# Mutations in a minibinder against a putative pre-16S rRNA nuclease

The target was a putative pre-16S rRNA nuclease from a Xanthomonadales bacterium.

Target sequence: MLNLTFIGIDFGLANTGVAVGQTITSTASALKTIHNQGKFNWEELDKIIQQWQPNAIVIGNPLTESGEEQETTRQVANFAKKVTSRYQLPVHLVDERFSSMLAQKEFAEARKSGNAKRKHAENLDSHAAKIILQRWLDSL

Starting binder sequence: QRRRREFDEAFWAEPLDDENFDADDFNALLEYYYEQTGYHPDEVIARLRRLPAFRRFLERVRRRRAQ

All structures and binding changes described here were computed with a structure prediction model, and none was measured.

## Candidate 1: V61L

V61L was predicted to impair binding severely relative to the starting binder, which remained the working design. Binder V61, in helix 4, packed against target T25. Leucine kept that contact, and binder R49 gained one with target I24. The contacts did not explain the decline, although the longer side chain may have fitted less well beside T25.

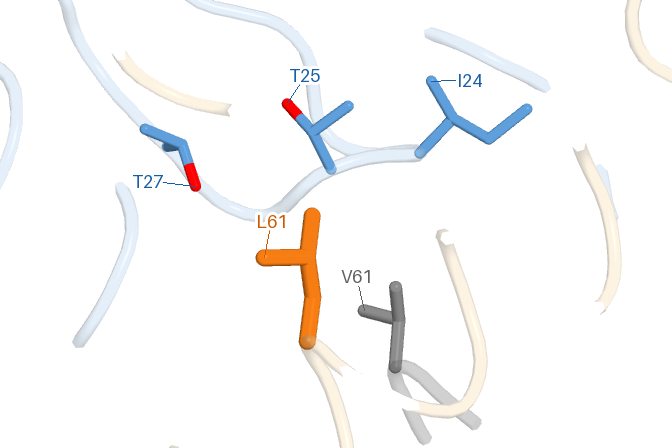
V61L near target I24, T25 and T27, with the old side chain in gray, the new one in orange and target residues in blue. Throughout, dashed lines are the polar contacts of just the one model drawn; a bond that most other predictions lack is treated as absent in the text.

## Candidate 2: Y34Q

With Y34Q, the modelled interface deteriorated sharply, and the mutation was dropped. Binder Y34, in helix 2, had rested against target Q51, whereas the glutamine variant could not be placed reliably on the target. The broad tyrosine ring probably offered a packing surface that a flexible amide could not replace.

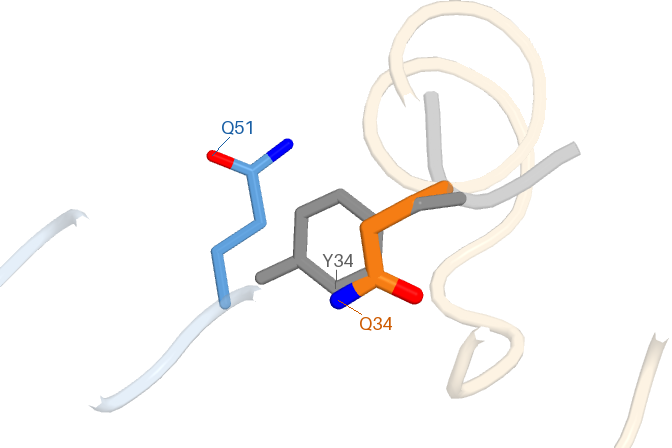
Y34Q beside target Q51.

## Candidate 3: P41Y

P41Y was predicted to destabilize the complex greatly and was not kept. Binder P41, in helix 3, lay against target W52. Tyrosine retained this contact and also reached target T5 and Q22. Despite the wider reach, the mutation may have sacrificed the compact, rigid fit of a proline ring against tryptophan.

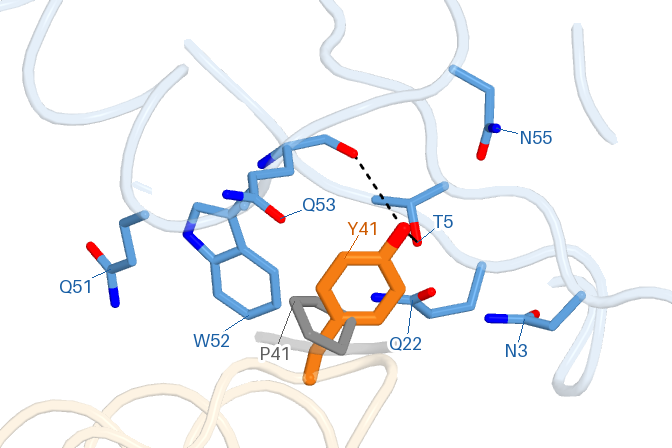
P41Y among target T5, Q22 and W52.

## Candidate 4: A23N + R49H

A23N + R49H was rejected, with a large predicted impairment of binding. In binder helix 2, A23 had only grazed target T25 and T27, while asparagine packed against T27 and hydrogen-bonded to target S29. In helix 3, the shorter histidine lost the hydrogen bond from R49 to the backbone of target M1 and found no consistent partner. Binder N27 also lost its packing against target V20 and S29, and binder H40 its bond to the target Q51 backbone. Either mutation could have been responsible.

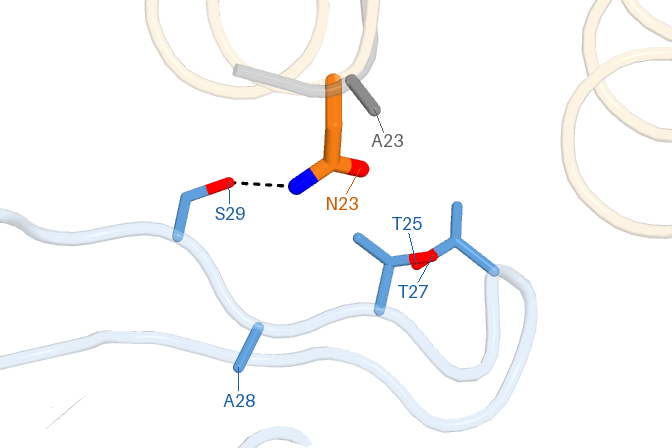
A23N near target T25, T27 and S29, with the old binder superimposed on the new pose.

## Candidate 5: L30Y

The modelled interface deteriorated markedly with L30Y, so leucine was retained. Binder L30, in helix 2, had packed against target Q22 and W52. The variant had no reliable bound arrangement from which to read new contacts, but a large ring with a polar tip plausibly suited this space less well than leucine.

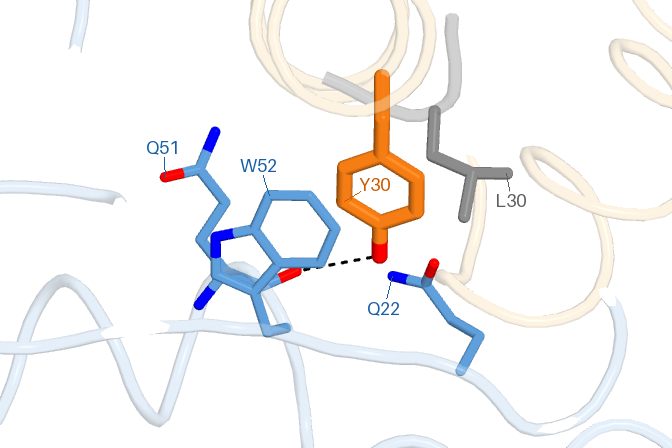
L30Y near target Q22, Q51 and W52.

## Candidate 6: H40L + R62L

H40L + R62L was predicted to destabilize the complex severely and was discarded. Binder H40, in a loop, had hydrogen-bonded to the backbone of target Q50 and Q51 and packed against target Q53. Binder R62, in helix 4, had merely brushed target M1. The variant's position on the target was uncertain. Leucine's side chain cannot form hydrogen bonds, making H40L the likelier cause, though it was not tested alone.

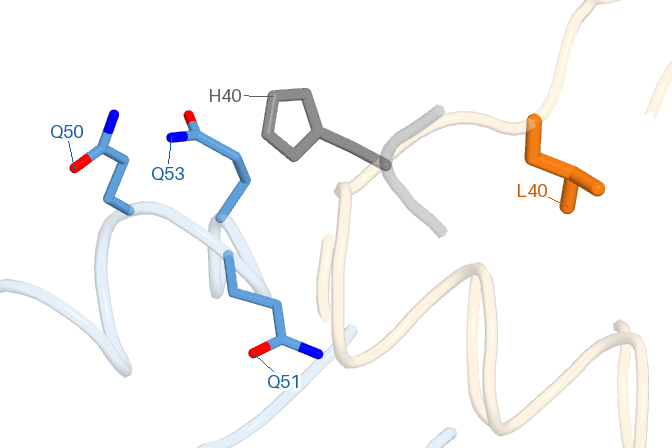
H40L near target Q50, Q51 and Q53, with the variant superimposed on the earlier design's pose.

## Candidate 7: E31A

E31A was predicted to improve binding, and this candidate became the working design. Binder position 31, in helix 2, packed against target W52 both before and after the mutation. Alanine may have helped by removing a charge beside the aromatic ring while preserving the contact, or through its strong preference for helices.

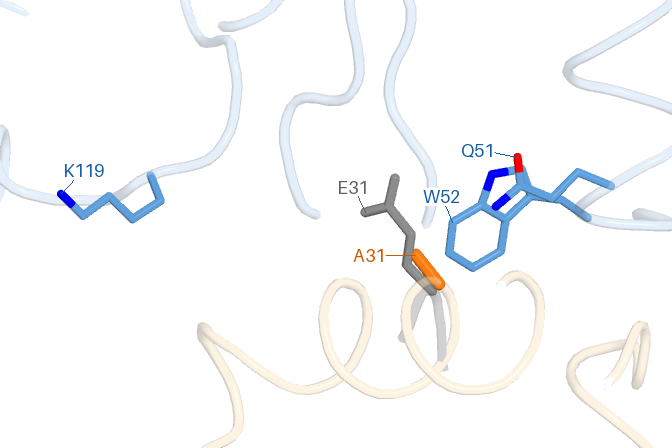
E31A near target Q51, W52 and K119.

## Candidate 8: Y34W + R49Y

Relative to the new working design, Y34W + R49Y was predicted to impair binding greatly, and neither mutation was kept. Tryptophan at binder position 34 still packed against target Q51. Tyrosine at position 49 packed against target M1 but lacked arginine's hydrogen bond to its backbone. The lost bond, the bulkier ring at 34 or both could have accounted for the result.

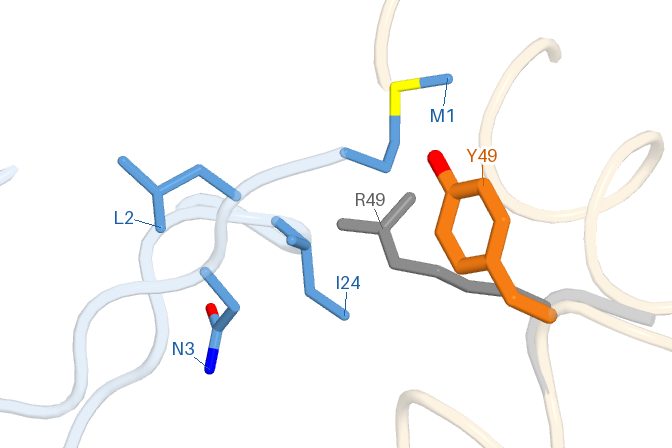
R49Y near target M1, L2, N3 and I24.

## Candidate 9: N20D

N20D left the modelled interface essentially unchanged and was not adopted. Neither asparagine nor aspartate at this binder loop position touched the target consistently, so the added charge apparently had little to act on.

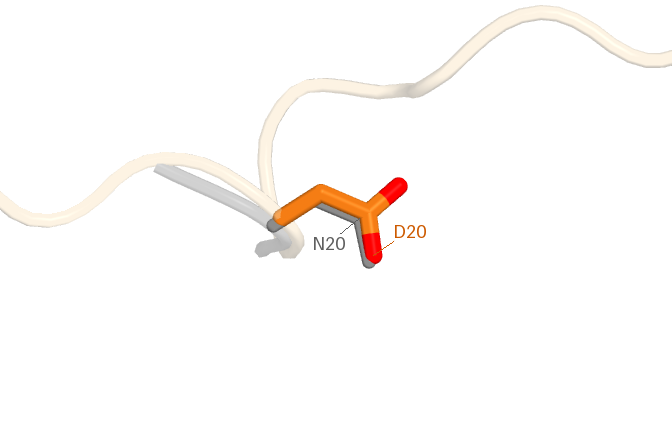
N20D, with no target residue close enough to be drawn.

## Candidate 10: Y34K

A large destabilization of the complex was predicted for Y34K, which was set aside. In place of binder Y34 packed against target Q51, lysine gave a variant with no dependable placement. As with glutamine, a flexible, polar side chain seemed a poor substitute for the ring.

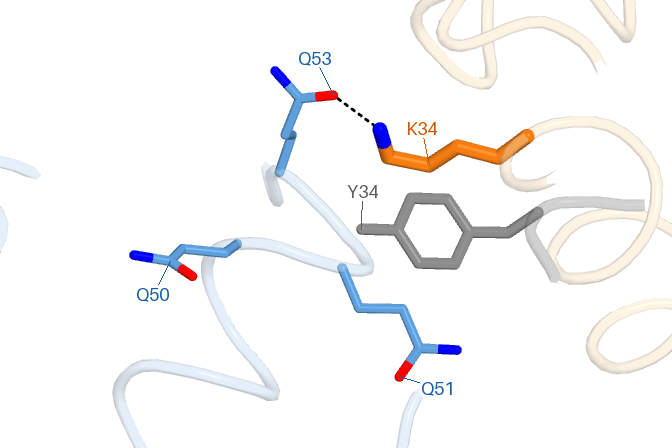
Y34K near target Q50, Q51 and Q53.

## Candidate 11: A13V + R62A

With A13V + R62A, the modelled interface improved, and both mutations joined E31A in the working design. Neither binder position, 13 in helix 1 or 62 in helix 4, made a consistent target contact before or after.

The contacts changed elsewhere. Binder D22 formed a salt bridge with target K117, and binder D24 gained a salt bridge with target K130 and a hydrogen bond to target S29. Meanwhile, binder F26 and L30 stopped packing against target Q22, and binder N27 lost a hydrogen bond to the target V20 backbone. The pair may have acted indirectly, shifting the binder so that its acidic residues met the target's lysines. The contribution of each mutation was unresolved.

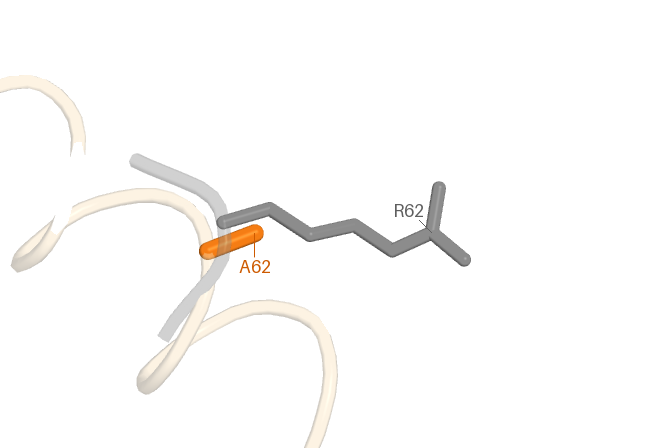
R62A, with the old binder superimposed on the new pose and no target residue near enough to be drawn.

## Candidate 12: L58M

L58M was predicted to impair binding relative to the updated working design, which therefore kept its leucine. Both residues at this position in binder helix 4 packed against target I24. The contacts offered no explanation, though branched leucine may have fitted the isoleucine more snugly than flexible methionine.

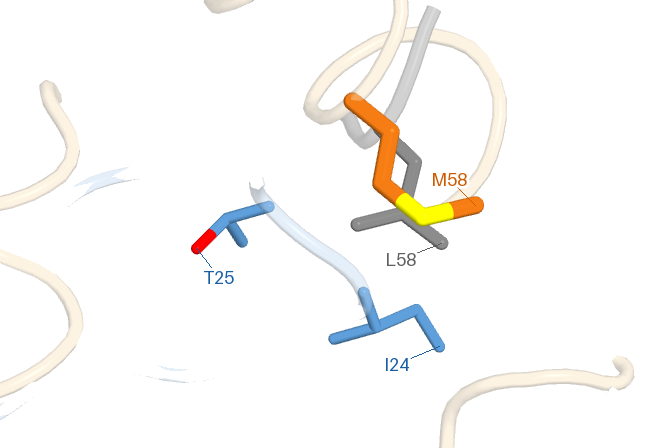
L58M beside target I24 and T25.

## Candidate 13: H40Y + P41R

The modelled interface deteriorated steeply with H40Y + P41R, and the pair was rejected. Tyrosine at binder position 40 still packed against target Q53, but lost histidine's packing against target Q50 and its bonds to the Q50 and Q51 backbone. Binder P41 had packed against target Q51 and W52. Arginine instead packed against target T5 and W52 and hydrogen-bonded to T5 and the backbone of W52 and Q53. Binder N27 also lost contact with target W52, and binder I45 with target N3. The new hydrogen bonds apparently did not compensate for the original fit.

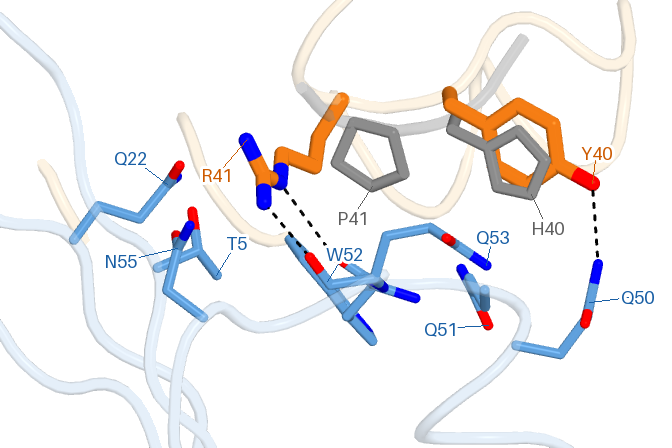
H40Y + P41R near target T5, Q50, Q51, W52 and Q53.

## Candidate 14: A23Q + L30Q

A23Q + L30Q was predicted to destabilize the complex substantially and was not carried forward. Glutamine at binder position 23 kept alanine's contact with target T27 and added packing and a hydrogen bond to target T25. Glutamine at 30 stayed against target W52, as leucine had, and hydrogen-bonded to target Q22. However, binder N27 lost its own bond to Q22, and the salt bridges from binder D22 and D24 disappeared. The new amides may have drawn helix 2 away from a more favorable arrangement.

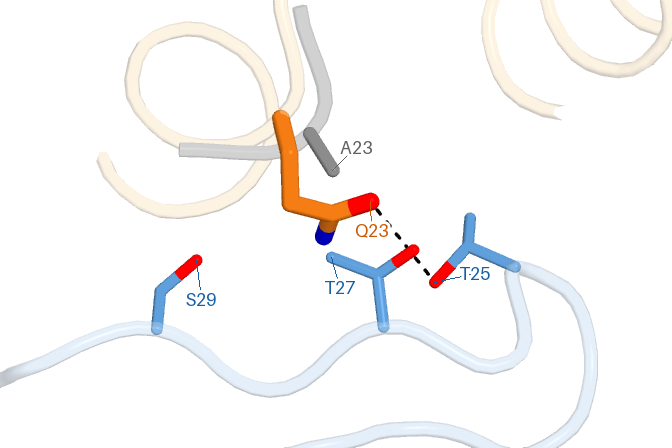
A23Q near target T25, T27 and S29.

## Candidate 15: N27D + F54V

Binding was predicted to be severely impaired by N27D + F54V, and the working design stood. Binder N27, in helix 2, had packed against target V20, S29 and W52 and hydrogen-bonded to Q22 and S29. Binder F54, in helix 4, had packed against target I24. No trustworthy complex emerged for the variant. Aspartate replaced a hydrogen-bond donor with a charge, and valine removed hydrophobic bulk, so either could have contributed.

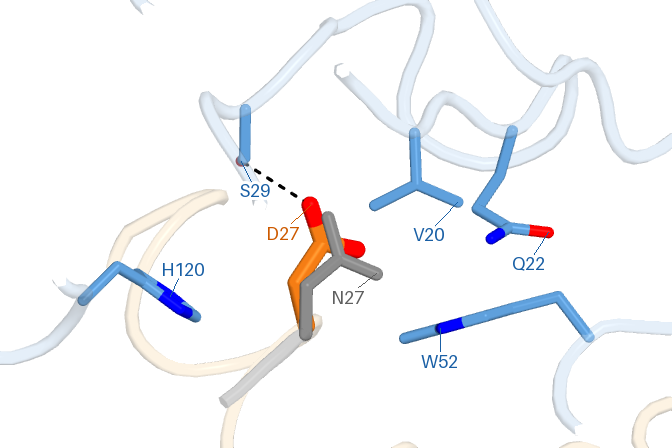
N27D among target V20, Q22, S29 and W52.

## Candidate 16: P41A + I45L

P41A + I45L caused the modelled interface to deteriorate greatly and was discarded. In binder helix 3, alanine at 41 kept proline's contact with target W52 but not with Q51. Leucine at 45 kept isoleucine's contact with target N3 and added target I24. Also lost were the salt bridge from binder D24 to target K130 and the packing of binder N27 and H40 against target W52 and Q50, respectively. This was consistent with a role for proline in positioning the binder, although I45L may have shared responsibility.

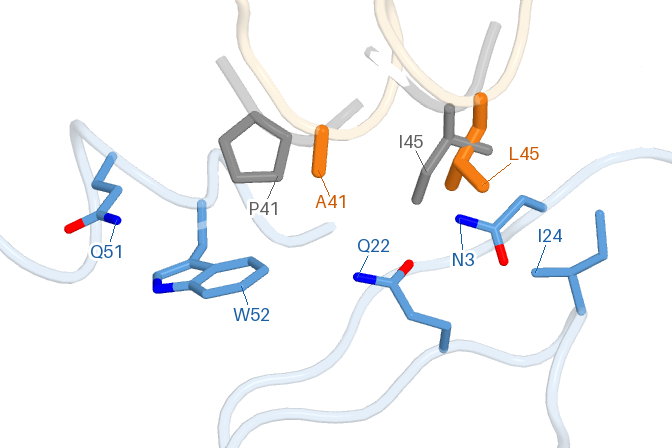
P41A + I45L near target N3, I24, Q51 and W52.

## Final design

The best design was candidate 11, carrying A13V + E31A + R62A. Its complex was modelled with confidence, and its predicted binding was greatly improved over the start.

Final binder sequence: QRRRREFDEAFWVEPLDDENFDADDFNALLAYYYEQTGYHPDEVIARLRRLPAFRRFLERVARRRAQ

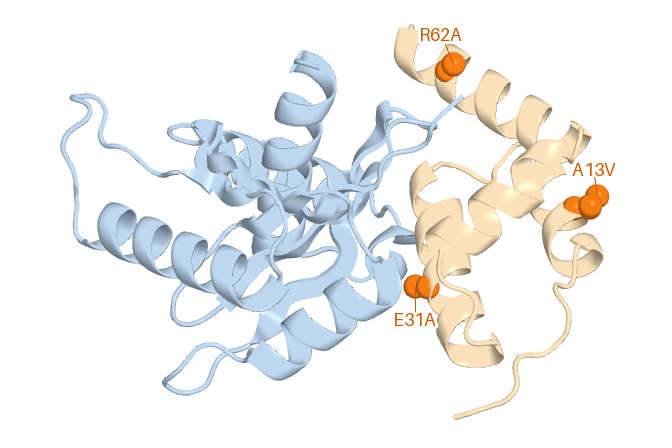
The whole final complex, with the target in pale blue, the binder in pale orange and side chains that differ from the start as orange spheres.

## What the predictions favored against this target

Around target Q50 to Q53, the predictions favored close packing with hydrogen bonds to the backbone. Binder L30, A31 and P41 supplied compact, nonpolar side chains, with the A31 backbone bonding to target Q51. Binder Y34 provided an aromatic face, and H40 a polar ring able to bond to the target backbone.

At target V20, Q22 and S29, the preferred design presented the neutral amide of binder N27, with a small A23 nearby. Acidic binder D22 and D24 paired with target K117 and K130. Hydrophobic binder F26, F54 and L58 covered target I24 and T25, while I45 met target N3 and the long R49 reached the target M1 backbone. Support for H40, N27, A23, I45, R49 and F54 came only from paired mutations and was less certain, and D22, D24 and F26 were never mutated.

The predictions argued against flexible polar residues at binder position 34, tyrosine at 30 or 41, methionine at 58 and leucine at 61. They also gave no reason to pursue extra contacts for their own sake, since new packing and hydrogen bonds often accompanied a poorer modelled interface. The gains came with shortening a charged side chain beside target W52 and with a pair of mutations outside the contact surface.